The target is a ferric uptake regulator (Fur family) from Bacteroidota: MASNAQHLLKSHQLRLTDMRMKVLDLFLARAEALSQNDLEQQLGKVDRITLYRTLRTFEEQGLIHKAMDGTDKQKYALCQHDCGQGAHHDHHAHFHCDTCGKTICVEDIAAPLIAPPPGFSVSETHLVIRGQCDQCH

The starting binder is a 75-residue minibinder: RRRLVRRVRREGRRYFRRNYGSIGSDDDSLEAHTARLARYFRRRGFFDGLSSDFQYFLADELVDLFKRLARAAAQ

Structure prediction before any mutation:
């Protein structure tokens, strides 16, 4: 029985490596956005440059996306079916719990489409929601 | 610093020439060779005193360099 991580890698035309499998297994197991530091703590002795490049590859191929949560750490979340192909993907909301620090995707809420000021161009739009999750009230 | 970026690019070009034929434009090859070269740089002290963000920037520069060199070699 092929694992979900193996299926994800094959469906995105990426070869199976130990680093890729371990990283995807963590995303699948923890149903939350994870920073590179979070992954380092769980993986133990890993080369930080290799892990950084692995995350960049996953983002470029649409397996994960940036999960902006208003903190100073860049987090990533696993894409569901529809992060799209290529550089851009849907801009659903992310919810950050101020008490426990977890960040999750709120996939049924989209960031608004906005017109930028004259002479400006938009690269990304992010909707960040902050509060307390159901575990922290 | 700009001098370090130029040195990293120079070493990257030397590495590409020595490993031509095994560095493709595919993500698997780029990750493996970038990681190997980054470990070499770390042992030589190139990354001493650099923030993690700047080290990641240098890794991205190497990937971009290898992609350009691999495209040029394919023509």
């Amino acid at each position: 029985m092929a694992s979900n991580a193996q299926h994800l890698l094959k469906s995105h035309q990426l070869r199976l490596t130990d680093m890729r499998m371990k990283v995807l297994d963590l995303f699948l197991a923890r149903a939350e956005a994870l920073s590179q530091n979070d992954l380092e703590q769980q993986l133990g002795k890993v080369d930080r440059i290799t892990l950084y490049r692995t995350l960049r590859t996953f983002e470029e191929q649409g397996l994960i996306h940036k999960a902006m949560d208003g903190t100073d750490k860049q987090k990533y979340a696993l894409c569901q079916h529809d992060c799209g192909q290529g550089a851009h993907h849907d801009h659903h909301a992310h919810f950050h719990c101020d008490t426990c620090g977890k960040t999750i995707c709120v996939e049924d809420i989209a960031a608004p489409l906005i017109a930028p000021p004259p002479g400006f161009s938009v690269s990304e739009t992010h909707l960040v929601i902050r509060g307390q999750c159901d575990q922290c009230h | 610093r700009r001098r370090l970026v130029r040195r990293v690019r120079r070493e990257g070009r030397r590495y590409f020439r020595r490993n031509y034929g095994s560095i493709g434009s595919d993500d698997d090859s780029l990750e493996a060779h970038t990681a190997r070269l980054a470990r070499y740089f770390r042992r030589r002290g190139f990354f001493d005193g650099l923030s993690s963000d700047f080290q990641y920037f240098l890794a991205d520069e190497l990937v971009d360099l290898f992609k350009r060199l691999a495209r040029a070699a394919a023509q």

The site lies mainly on the target's helices, which present basic R20, R48, R53 and R56, hydrophobic I49, aromatic Y52 and polar Q36, T50, T54, T57 and Q61. Target loops add L14, R15 and D47. All structures and effects here come from a prediction model, and real binding may differ.

What happens when the starting binder receives A38W in helix 2 and Y56I in helix 3?

Prediction: The modelled interaction gets much weaker, and no reliable complex forms. Binder A38 sat against target I49, while binder Y56 touched target I49 and Y52 and hydrogen-bonded to Q36. Tryptophan may crowd the first spot, and isoleucine lacks the ring and hydroxyl used at the second. Either could be responsible.

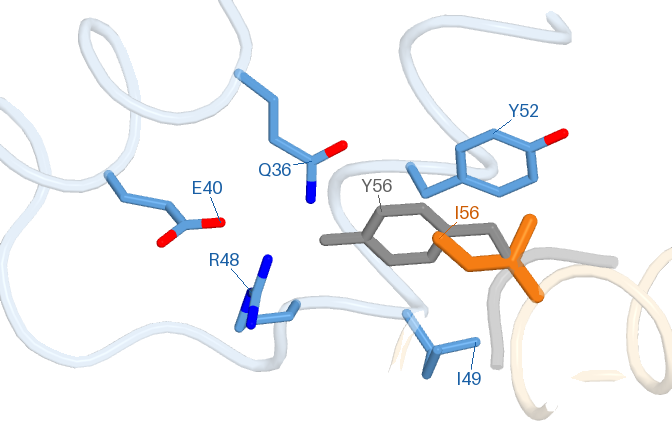
Binder Y56I near target Q36, I49 and Y52, with the old side chain gray, the new one orange and target residues blue. Here and below, any dashes link polar atoms that lie close in one sampled model; the text goes by what most predictions agree on, which may be fewer bonds.

How does S52D, in the binder's helix 3, affect binding?

Prediction: Predicted binding is essentially unchanged. The serine's hydrogen bond to target R48 becomes a salt bridge, so both small polar side chains seem to suit this arginine. The starting design stays.

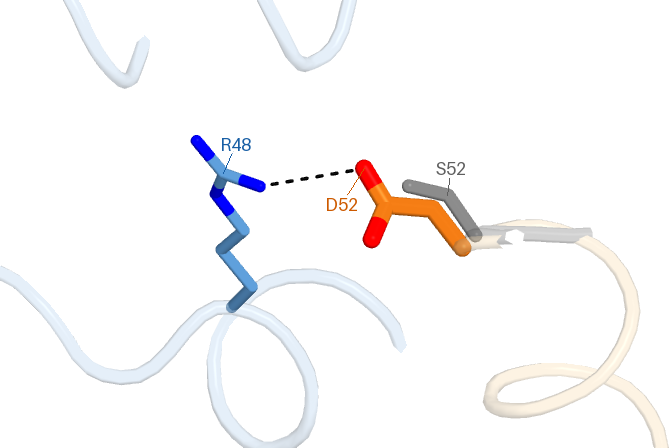
Binder S52D beside target R48.

What about D60W, further along helix 3?

Prediction: This change is predicted to be strongly deleterious, leaving the binder without a credible pose. The aspartate formed salt bridges with target R53 and R56, and both rested against and hydrogen-bonded to target Y52. A bulky, neutral indole probably cannot replace a charge between these arginines.

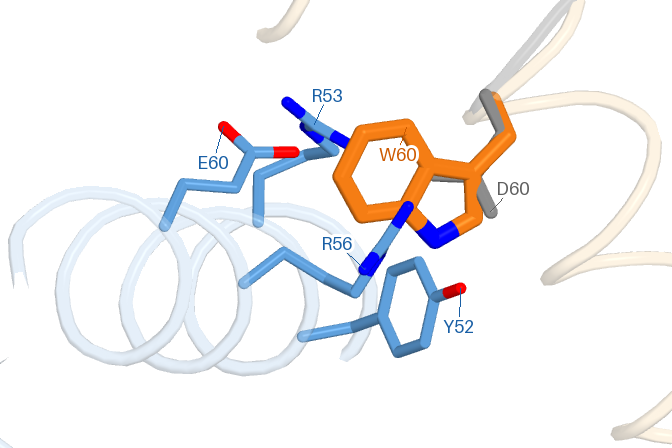
Binder D60W, overlaid on the earlier pose, with target Y52, R53 and R56.

Suppose E31D, in helix 2, is combined with S52D. What follows?

Prediction: The pair is predicted to be neutral and is not kept. Binder E31 paired with target R20, lay against R53 and hydrogen-bonded to T54 and T57. The shorter aspartate loses T54 but keeps T57 and forms salt bridges with both arginines, while binder D52 again pairs with target R48. Retaining the negative charge may be what matters at position 31.

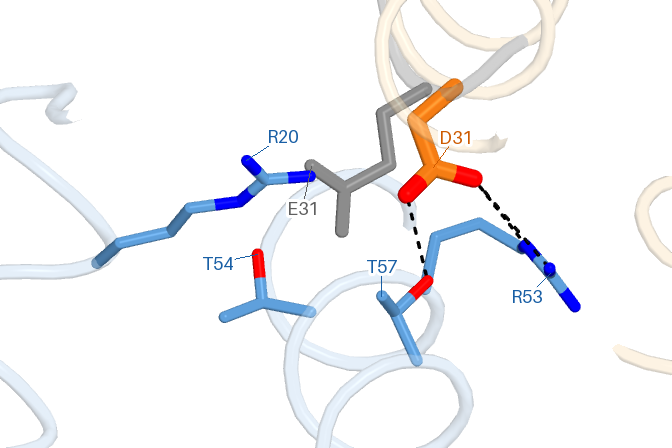
Binder E31D among target R20, R53, T54 and T57.

And if E31D comes with V63I in helix 3?

Prediction: Predicted binding is reduced. Binder D31 makes the same contacts as in the previous variant, and I63 leans on target R53 just as valine did. Since E31D was tolerated before, suspicion falls on the larger isoleucine, but the contacts do not explain the loss.

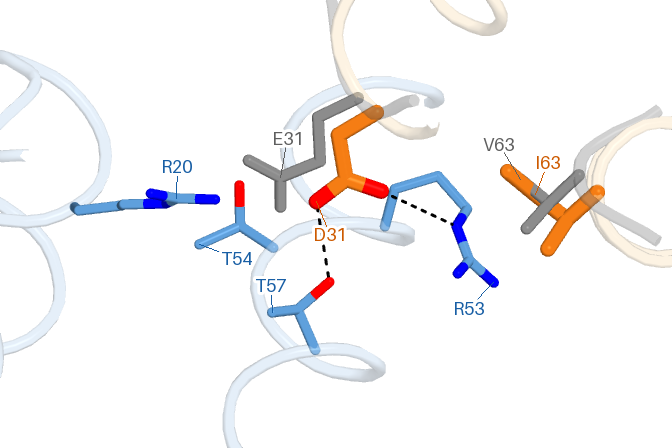
Binder E31D and V63I with target R20, R53, T54 and T57.

How does the binder respond to A38N in helix 2?

Prediction: The modelled interaction stays about the same. Asparagine touches target I49 as alanine did, and its amide finds no hydrogen-bonding partner on the target. The starting design remains the best design so far.

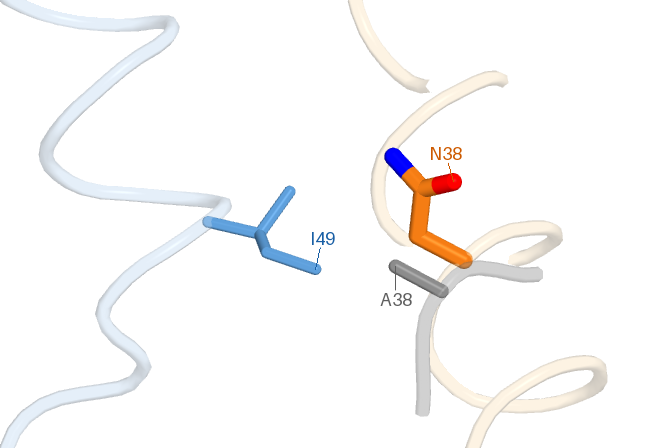
Binder A38N next to target I49.

What comes of S25A, in a loop, together with A35L in helix 2?

Prediction: Predicted binding is improved, and both changes are carried forward. Binder A35 only grazed target T50, whereas leucine reaches T50 and R53. Nearby, binder E31 switches its salt bridge from target R20 to R53, and binder A38 leaves target I49. Neither residue at position 25 holds a steady target contact, so extra nonpolar packing by leucine is the likelier cause, although the changes are not tested separately.

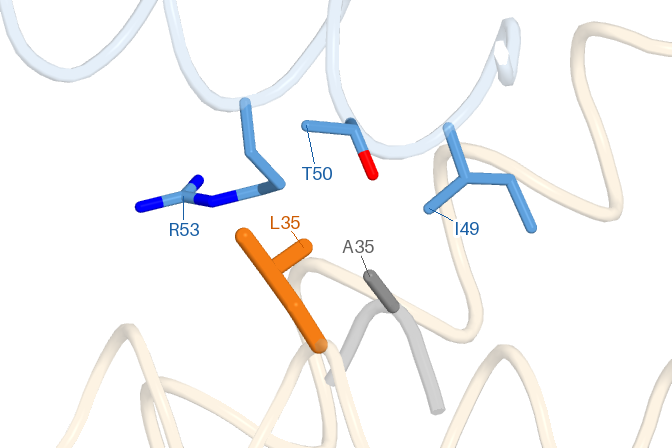
Binder A35L with target I49, T50 and R53.

How does this design fare with Y56W and V63W, both in helix 3?

Prediction: Predicted binding is far weaker, with no dependable placement of the binder. Its Y56 fitted against target I49 and Y52 and hydrogen-bonded to Q36, and its V63 lay on target R53. Tryptophan may be too large at either position, and it also removes the tyrosine hydroxyl.

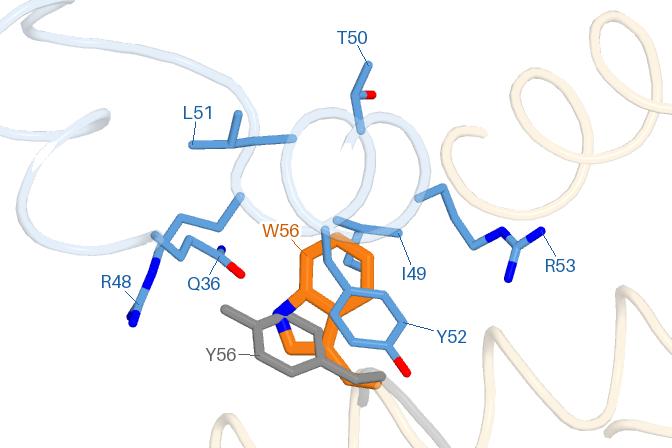
Binder Y56W, overlaid on the earlier pose, near target Q36, R48, I49 and Y52.

What does D27P, early in helix 2, do?

Prediction: The modelled interaction gets stronger, making this the best design so far. Binder D27 touched target T57 and Q61 at the start but had no steady partner by this stage. Proline settles against target L14 and Q61. Binder E31 moves back from target R53 to R20 and hydrogen-bonds to T57, while binder D28 loses its salt bridge to target R15. Proline's compact nonpolar ring plausibly suits the leucine, and prolines are often well accommodated at the beginning of a helix.

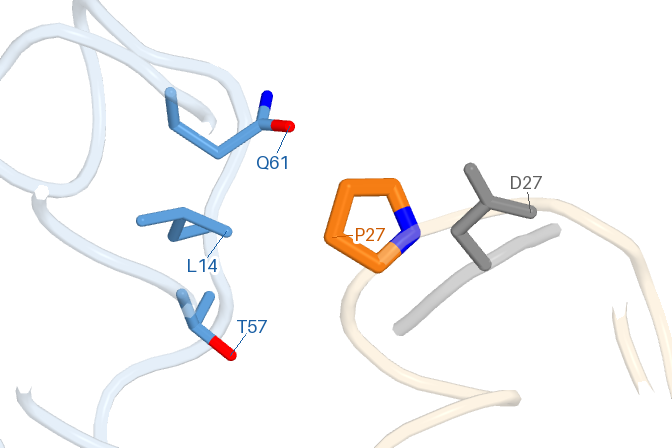
Binder D27P with target L14, T57 and Q61.

What is the effect of D28Y in helix 2 plus S52M in helix 3?

Prediction: Together they are predicted to be deleterious. Binder D28 lay against target L14 and R15, bonded to the R15 backbone and paired with R20; tyrosine only rests on R15. Methionine touches target R48 without the serine's hydrogen bond. Binder P27 also loses its contacts, and a new salt bridge from binder K67 to target E60 does not compensate. Trading polar bonds for bulk seems costly, though each change's share is unknown.

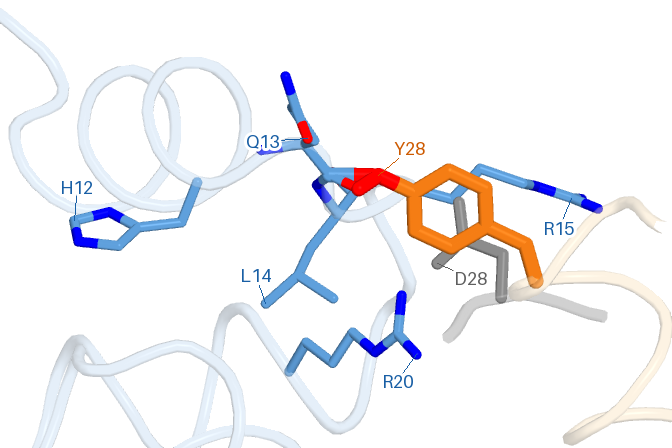
Binder D28Y near target L14, R15 and R20.

How does Q55K, in helix 3, turn out?

Prediction: Predicted binding is sharply reduced, and the model cannot place the binder with confidence. The glutamine lay against target I49. That contact alone hardly explains so large a loss, but a positive charge may be unwelcome on this arginine-rich surface.

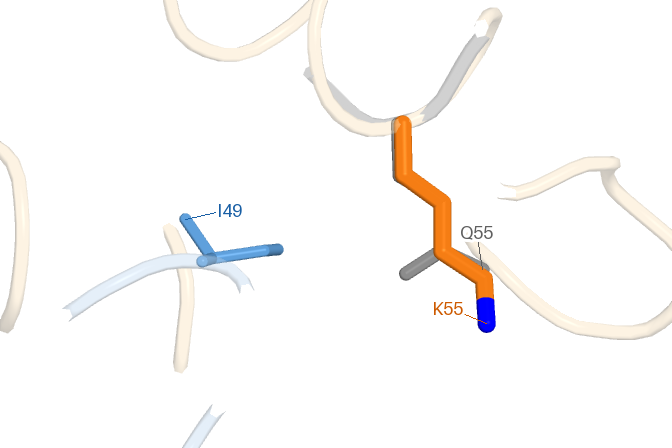
Binder Q55K, overlaid on the earlier pose, beside target I49.

What if lysine goes at the next position instead, as Y56K?

Prediction: The modelled interaction becomes far weaker, with no convincing pose. In the best design so far, binder Y56 nestles among target R48, I49 and Y52 and hydrogen-bonds to Q36. Lysine lacks the flat ring and may be repelled by R48. This single change shows that replacing the tyrosine can be enough to undo the modelled complex.

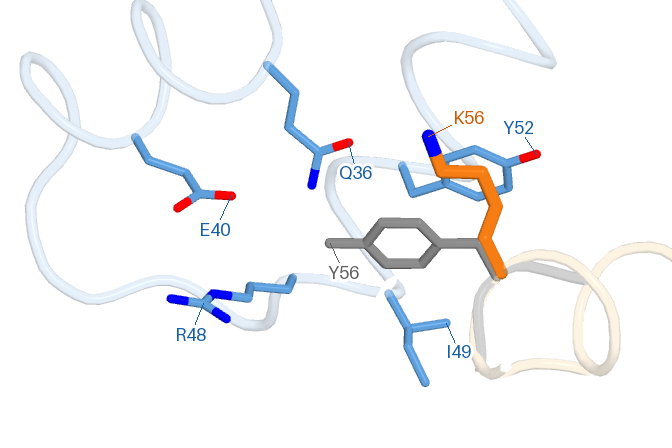
Binder Y56K, overlaid on the earlier pose, with target Q36, R48, I49 and Y52.

What results from pairing E31Y in helix 2 with Y56H in helix 3?

Prediction: The combination is predicted to be highly deleterious, and no trustworthy complex emerges. Tyrosine at binder position 31 removes the acid that engaged target R20 and T57. Histidine at binder position 56 keeps a ring but may be too short to reach target Q36. Their effects cannot be separated.

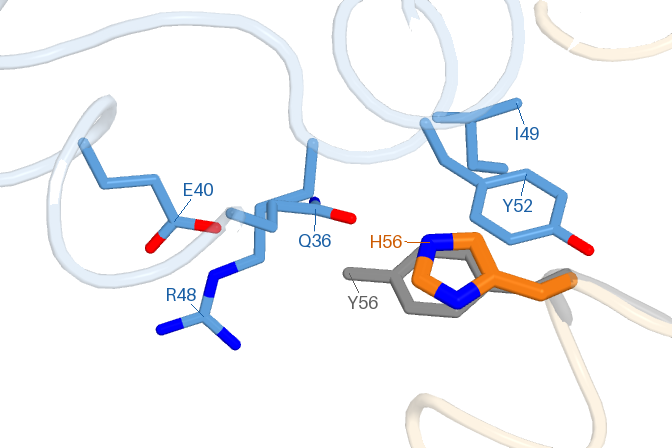
Binder Y56H, overlaid on the earlier pose, with target Q36, R48, I49 and Y52.

What happens with P27H and L35R, both in helix 2?

Prediction: Predicted binding is much weaker. Histidine keeps proline's partners, reaches target T57 and E60, and hydrogen-bonds to Q61. However, binder L35 had covered target I49, T50 and R53, and arginine retains only T50. Binder D28 trades its hold on target L14 and the R15 backbone for a salt bridge with R15, and binder E31 loses target T57. Lost nonpolar packing and a positive charge near R53 may outweigh the histidine's added contacts.

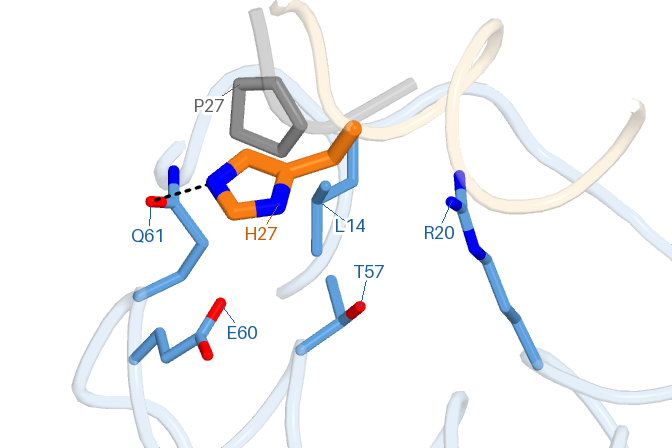
Binder P27H with target L14, T57, E60 and Q61.

How about P27Q in helix 2 with F47A in a loop?

Prediction: Predicted binding is greatly reduced. Glutamine loses proline's contact with target L14 and merely brushes R53, T57, E60 and Q61. Alanine gives up the phenylalanine's contact with target I49. Salt bridges shift too, with binder E31 moving from target R20 to R53 and binder D28 gaining R15. Both changes remove nonpolar contact, which probably contributes to the loss.

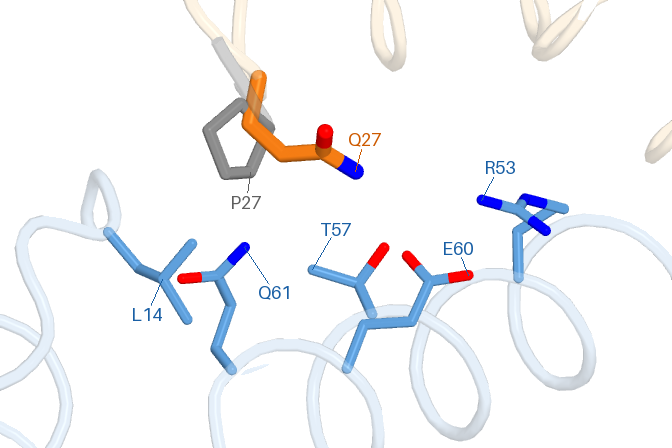
Binder P27Q near target L14, T57, E60 and Q61.

What does E31Q, in helix 2, do on its own?

Prediction: The modelled interaction gets much weaker, and the binder's position becomes uncertain. Glutamate formed a salt bridge with target R20 and a hydrogen bond to T57. Glutamine is similar in size and can still hydrogen-bond, but is neutral. With aspartate tolerated earlier, this points to charge as the key property.

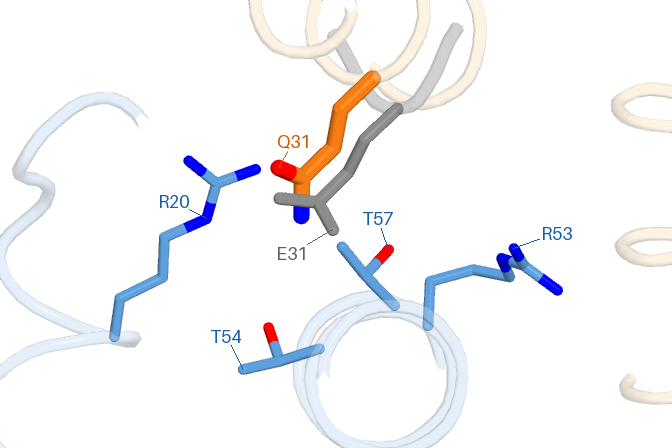
Binder E31Q, overlaid on the earlier pose, with target R20, R53, T54 and T57.

The best design overall carries S25A, D27P and A35L, and its predicted binding is far stronger than the starting binder's: RRRLVRRVRREGRRYFRRNYGSIGADPDSLEAHTLRLARYFRRRGFFDGLSSDFQYFLADELVDLFKRLARAAAQ

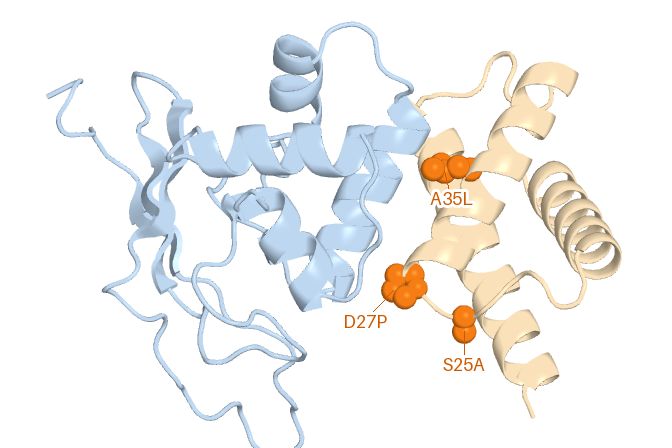
The final complex, with the target pale blue, the binder pale orange and side chains that differ from the start as orange spheres.

For this target, the predictions favor acids facing its arginines: binder E31 at R20, binder D60 at R53 and R56, and probably binder D28 at R20. They favor tyrosine at binder position 56, against target R48, I49 and Y52 and bonded to Q36. Nonpolar contact appears to complete the fit, with binder P27 on target L14 and binder L35 and F47 around target I49.

Binder Q55, also on target I49, and V63, on target R53, look best left alone, and binder R42 supplies a salt bridge to target D47 that no variant tests. There is some latitude at binder position 52 (serine or aspartate) and position 38 (alanine or asparagine). The predictions argue against removing the acids at binder positions 31 and 60, adding positive charge at 55, 56 or possibly 35, and placing tryptophan at the interface positions tried.